Q: The target is a bacterial anti-sigma factor antagonist, with this sequence: MKYDVTQKHNVTVIAPEGELDVSNVPELQQAFHQIVNDGKNKVVFDLNNVTYMDSSALGVLVSGLKELRKNNGTLKIANLSGNVERIFKLTRLIKFFETYASTDQAVMAFN

The starting binder is a nanobody, numbered sequentially rather than by an antibody scheme: QVQLQESGGGLVQAGGSLRLSCAASGNISNIFWFGWYRQAPGKEREFVAAIIFEDLTDYADSVKGRFTISRDNAKNTVYLQMNSLKPEDTAVYYCASDFGAYWGQGTQVTVSS

Backbone model:
Amino acid sequence: MKYDVTQKHNVTVIAPEGELDVSNVPELQQAFHQIVNDGKNKVVFDLNNVTYMDSSALGVLVSGLKELRKNNGTLKIANLSGNVERIFKLTRLIKFFETYASTDQAVMAFN
Amino acid sequence: QVQLQESGGGLVQAGGSLRLSCAASGNISNIFWFGWYRQAPGKEREFVAAIIFEDLTDYADSVKGRFTISRDNAKNTVYLQMNSLKPEDTAVYYCASDFGAYWGQGTQVTVSS
């Protein structure tokens, strides 16, 4: 799985590409663990280049949110759209995440 | 790979209570999300309640304050405690897991006046 991890001010941005499913979500889960181990607790998950998420990928997002909240931080979602947005609404995940139209807006919201 | 089995439905008078159970089996080690939905005759299936892990919960407005979702990880079972039941709660209640990937067969709840 291809993904970028960058820093914008004091916020960590994870930007995966393509389809997120059971075959590649362990790598994403490791990325969350590494971010927390590095002492980072403000994370934006950028869905702009994500074309598909299955239940395992959604589970990693929720696990990441829980882990970051335990470390006095949180996970914000940027660029939620299309079929992924529909799944978030149907499962009521939309109620648990703060969502933003762009990565810059999500990063600014941590200030 | 996940099987869900609901139980606890039945006939109850308005104002009464029922507790629904949903037992999960199969490949259940990583189930993070459970939901309850219901479908009345001639209507679309509608959301009732969801629980993520053991403590993040959400409810439809029509059931807030009357229904409580909970889970027992030791029994791999999810519950829906339904209090102050109304005739409008009459429906088949369905358990779901894995963000809607798996569904049970449903259990009938009938609330009479």

A: Every structure and binding effect discussed here is computed, not measured.

Q: What does F99Y, in the binder's CDR3, do?

A: Predicted affinity decreases. Phe99 rests against the target's Ser55, Leu58, Gly59, Thr91 and Leu93, while the tyrosine variant cannot be placed reliably. The added hydroxyl may be hard to accommodate beside the two leucines.

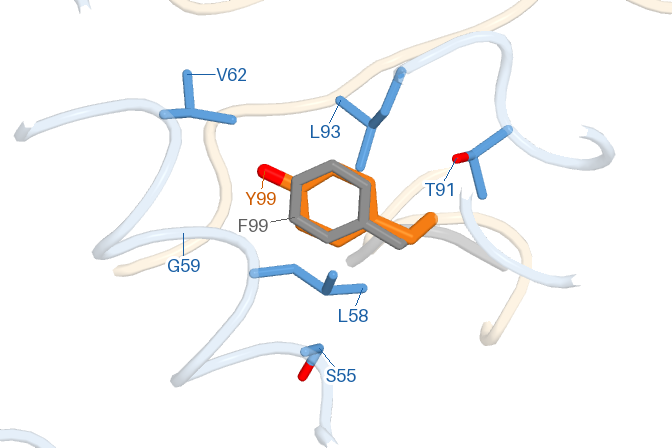
F99Y, with the old side chain in gray, the new one in orange, and target residues including Leu58, Gly59 and Leu93 in blue. Each close-up shows one of several predicted models, with close polar atoms joined by dashes; the text goes by what most predictions agree on, which may be fewer bonds.

Q: What about W33Y in CDR1 together with I52F in CDR2?

A: This variant is predicted to bind far worse. Trp33 lies against the target's Thr91 and hydrogen-bonds to its backbone, and Ile52 touches the target's Val62 and Phe96. The new contacts are uncertain, and the pair alone cannot show how much each edit costs.

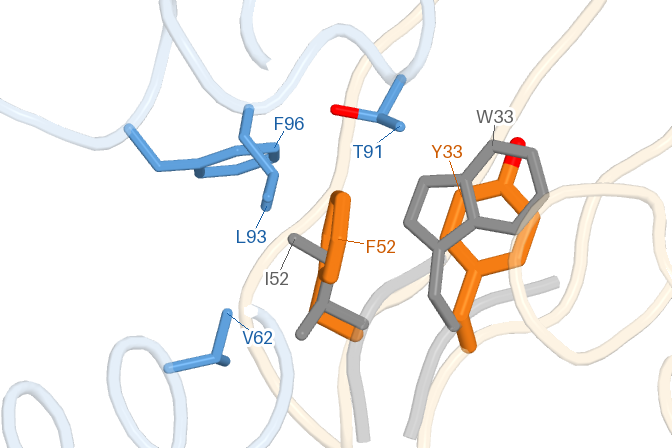
W33Y and I52F near the target's Val62, Thr91, Leu93 and Phe96.

Q: How does F53K, in CDR2, fare?

A: It is predicted to bind worse. Phe53 sits against the target's Val62 and Lys66. No dependable arrangement emerges for lysine, but it plausibly gives up nonpolar contact while bringing one positive charge near another.

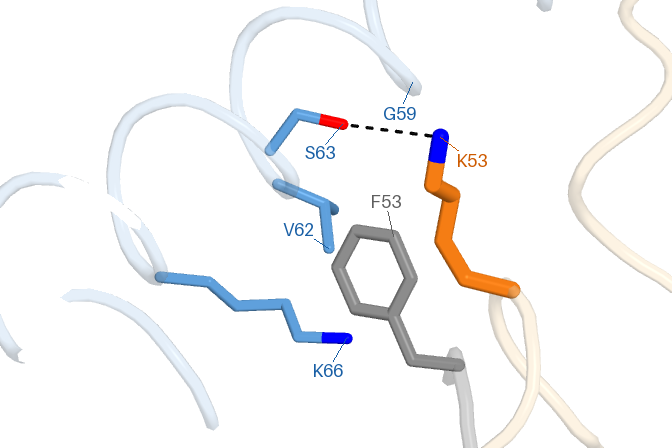
F53K beside the target's Gly59, Val62, Ser63 and Lys66.

Q: And D98G with F99D, both in CDR3?

A: Predicted affinity decreases sharply. Asp98 only grazes the target's Ser55, whereas Phe99 covers the patch around the target's Leu58 and Leu93. The variant's placement is unresolved. A carboxylate probably suits that greasy patch poorly, and glycine may loosen the loop, but the effects cannot be separated.

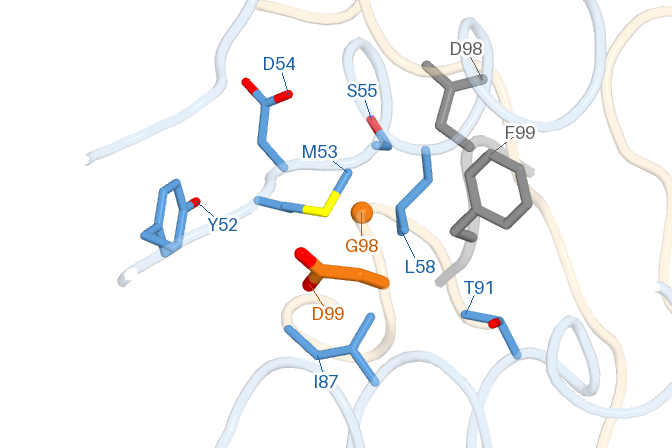
D98G and F99D among target residues including Asp54, Ser55, Leu58 and Thr91.

Q: What happens with T57N in CDR2?

A: Predicted affinity is essentially unchanged. Threonine and asparagine both just brush the target's Phe96, so little seems to be at stake in this polar swap. Thr57 stays.

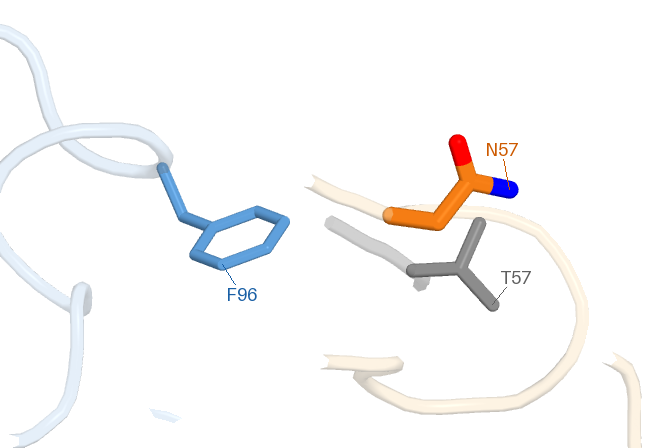
T57N next to the target's Phe96.

Q: And D58H, one position along?

A: That variant is predicted to bind worse. Asp58 forms a salt bridge with the target's Arg92 and touches its Lys95 and Phe96. Histidine's position is uncertain, though a bulkier, mostly neutral ring may fit poorly among these basic side chains.

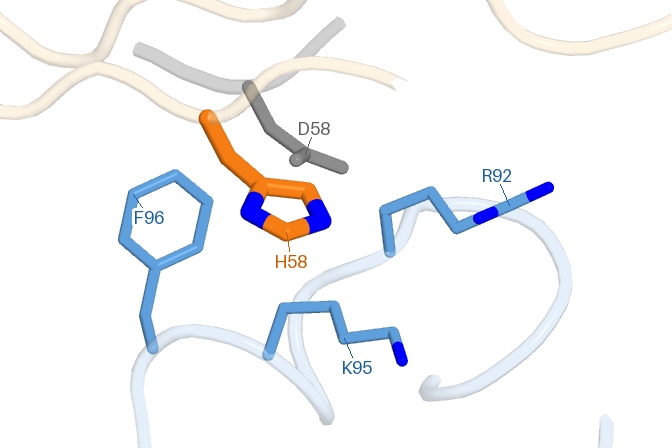
D58H with the target's Arg92, Lys95 and Phe96.

Q: What does D98S do in CDR3?

A: It leaves predicted affinity about where it was, and is not kept. Serine, like aspartate, only skims the target's Ser55. The charge at position 98 therefore looks dispensable, which hints that F99D mattered more in the earlier pair, although serine is not glycine.

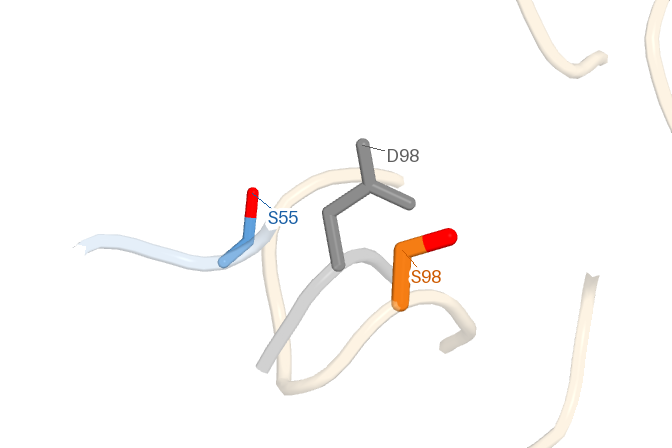
D98S beside the target's Ser55.

Q: What about W33Y on its own?

A: Predicted affinity decreases, though less than with I52F alongside, suggesting that I52F added its own cost. Tyrosine has no reliable placement. It probably cannot reproduce the way tryptophan both covers the target's Thr91 and donates a hydrogen bond to its backbone.

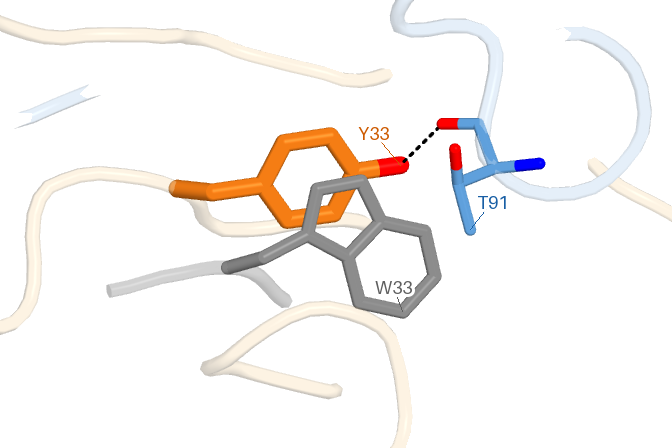
W33Y at the target's Thr91.

Q: How about F32V and W33F together in CDR1?

A: The pair is predicted to bind much worse. Phe32 ordinarily lies over the target's Gly59, and Trp33 engages its Thr91. The new geometry is unclear, but valine offers less surface, and phenylalanine lacks tryptophan's hydrogen-bond donor. Either loss could contribute.

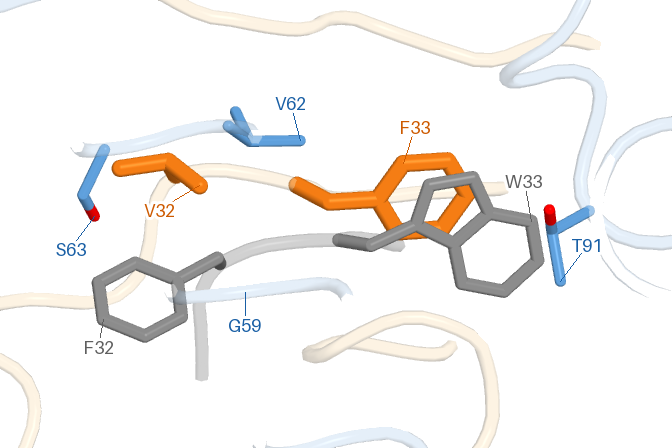
F32V and W33F near the target's Gly59, Val62, Ser63 and Thr91.

Q: And W33V combined with L56D in CDR2?

A: This one is predicted to bind worse. It removes both the indole that meets the target's Thr91 and the leucine that touches its Phe96. Without a trustworthy structure for the variant, neither edit can be singled out.

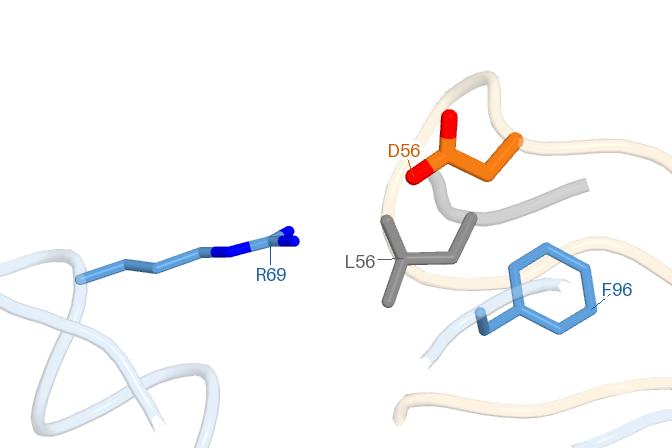
L56D beside the target's Arg69 and Phe96.

Q: What does I52M do?

A: Predicted affinity holds roughly steady, so Ile52 stays. Methionine keeps the contacts with the target's Val62 and Phe96. Elsewhere, the binder's Phe32 gains the target's Ser63 and Lys66 and its Phe53 gains Leu65, while its Phe99 loses Ser55 and Gly59. These shifts may cancel out.

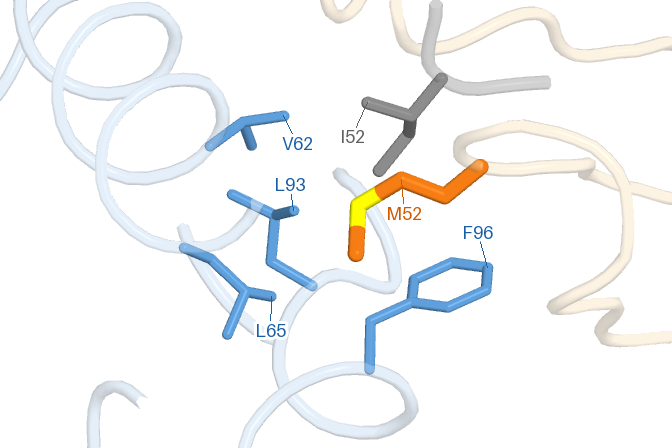
I52M among the target's Val62, Leu65, Leu93 and Phe96.

Q: And Y59F, also in CDR2?

A: It is predicted to bind about as well. Position 59 hydrogen-bonds to the target's Arg92 through its backbone, which works with either side chain. A salt bridge appears between the binder's Asp55 and the target's Lys66 without evident benefit. The starting sequence remains the working design.

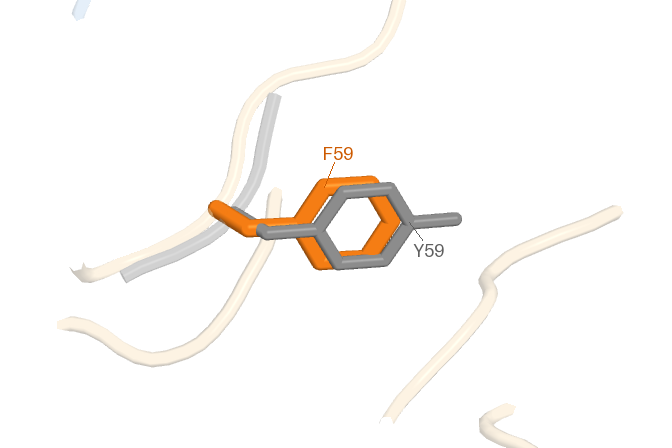
Y59F, with no target residue near enough to be drawn.

Q: What comes of L56R in the same loop?

A: Predicted affinity increases, and L56R enters the working design. Arginine keeps leucine's contact with the target's Phe96, and the binder's Phe32 gains the target's Ser63. Yet Arg56 also comes close to the target's Arg69, a normally unfavorable pairing of like charges, so the contacts do not fully explain the gain.

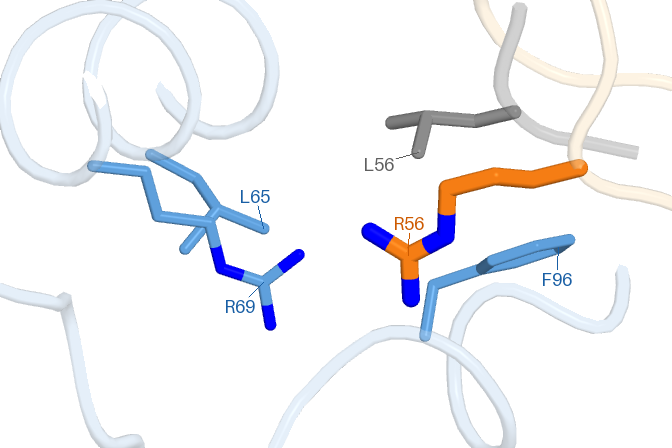
L56R with the target's Leu65, Arg69 and Phe96.

Q: What about G100L in CDR3?

A: This variant is predicted to bind better and becomes the working design. Gly100 has no lasting contact, whereas leucine reaches the target's Leu90 and Thr91. The binder's Phe99 lets go of Thr91, but the added nonpolar contact probably outweighs that.

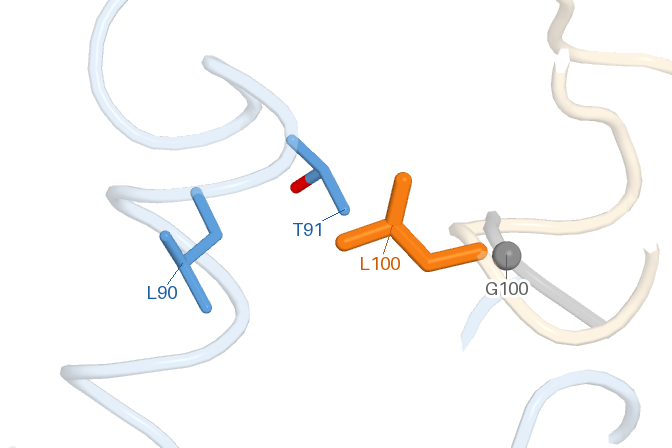
G100L beside the target's Leu90 and Thr91.

Q: How does W33A fare on that design?

A: There is a large decrease in predicted affinity, so Trp33 stays. The variant cannot be positioned with confidence. Alanine's methyl group can supply neither the hydrogen bond to the target's Thr91 backbone nor a broad face to cover that residue, which likely accounts for the loss.

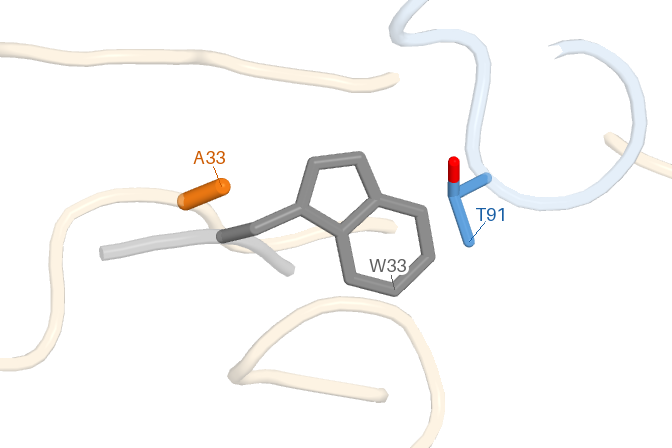
W33A at the target's Thr91.

Q: And F32L, next door?

A: Predicted affinity increases, and the edit is carried forward. Leucine touches the same target residues that Phe32 does by now: Gly59, Val62 and Ser63. The binder's Phe53 also gains the target's Leu65. Leucine may let the neighboring loops settle better against this helix, though the contacts change little.

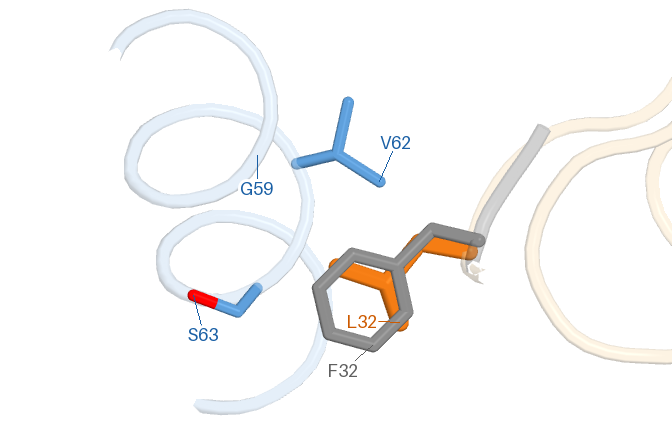
F32L against the target's Gly59, Val62 and Ser63.

Q: What does D58S do in CDR2?

A: Predicted affinity hardly moves, and the working design keeps Asp58. Serine replaces the salt bridge to the target's Arg92 with a hydrogen bond, retaining contact with its Phe96 but not Lys95. The binder's Tyr59 regains its backbone bond to Arg92, which had lapsed. A negative charge thus seems optional here, so histidine's problem may have been its shape.

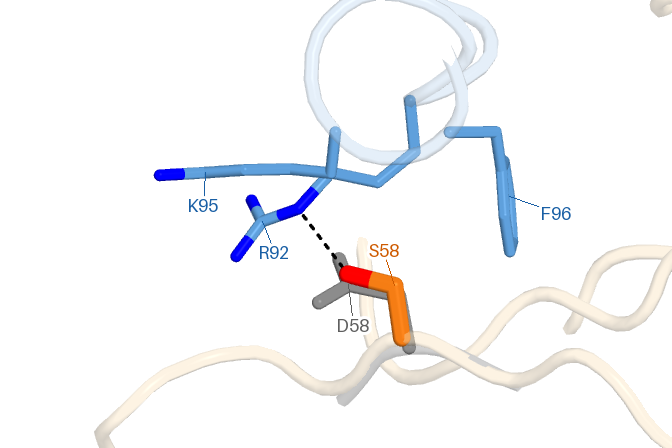
D58S with the target's Arg92, Lys95 and Phe96.

Q: And E54D together with D58S, in that same loop?

A: The pair is predicted to bind better, and both edits join the working design. Glu54, initially paired with the target's Lys66, has no stable partner at this stage, while the shorter Asp54 forms a salt bridge with the target's Arg69. Ser58 trades the salt bridge for a hydrogen bond to the target's Arg92, and lies against Arg92, Lys95 and Phe96. The binder's Tyr59 again recovers its backbone bond, and its Leu32 loses the target's Gly59.

Since D58S alone makes little difference, E54D appears to supply the gain, at least with Ser58 present. It may also ease the repulsion between the binder's Arg56 and the target's Arg69.

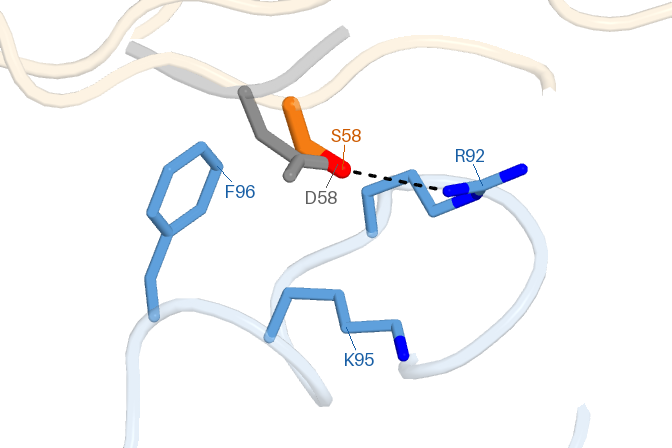
The D58S edit of this pair, near the target's Arg92, Lys95 and Phe96.

Q: What about N30T in CDR1?

A: It is predicted to bind about equally well and is not adopted. Asn30 has only a glancing contact with the target's Lys66, and threonine has no persistent one, consistent with a position at the rim of the interface.

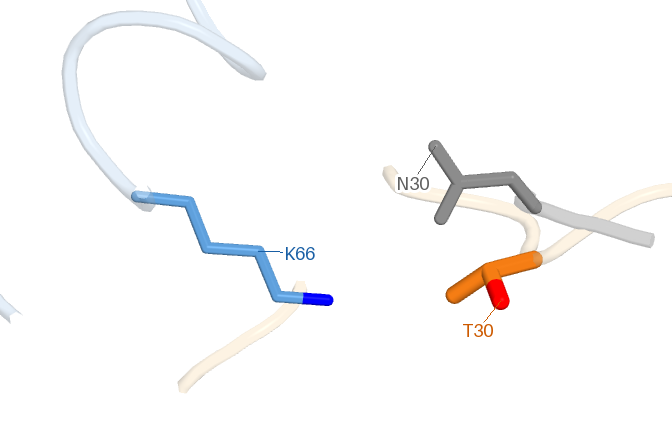
N30T near the target's Lys66.

Q: Which design is best overall?

A: The one carrying F32L, E54D, L56R, D58S and G100L. It is predicted to bind far better than the start, and its interface is modelled with confidence. Its sequence is: QVQLQESGGGLVQAGGSLRLSCAASGNISNILWFGWYRQAPGKEREFVAAIIFDDRTSYADSVKGRFTISRDNAKNTVYLQMNSLKPEDTAVYYCASDFLAYWGQGTQVTVSS

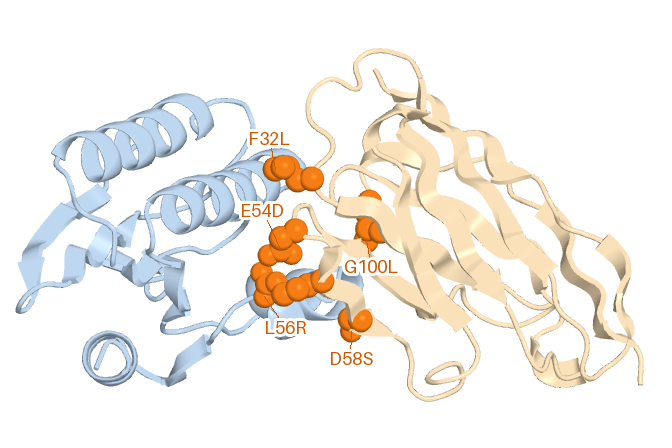
The whole final complex, with the target in pale blue, the binder in pale orange, and side chains that differ from the start as orange spheres.

Q: So what does this target want from a binder?

A: The predictions favor nonpolar side chains over the target's helices. The binder's Phe99 covers the patch around Leu58 and Leu93, its Phe53 meets Val62, Leu65 and Lys66, and its Ile52 meets Phe96, with methionine a tolerated substitute. Leucine is preferred to phenylalanine at binder position 32, against the target's Val62 and Ser63, and to glycine at 100, against its Thr91.

They also favor hydrogen bonds along the target's Leu90 to Arg92. The binder's Trp33 bonds to the Thr91 backbone, and every variant replacing it is predicted to bind worse. In the binder's framework, Tyr37 bonds to the Leu90 backbone and Phe47 rests on Arg92, though no edit tests either.

Near the target's basic residues, placement seems to matter more than charge alone. The favored binder has Asp54 paired with the target's Arg69, a small polar residue at 58 facing its Arg92, and Arg56 lying against its Phe96 and bonding to that backbone. The edits tried singly at binder positions 30, 57, 59 and 98 matter little. What the predictions disfavor is replacing Trp33 even with another aromatic, adding polarity at 99, or putting lysine at 53 or histidine at 58.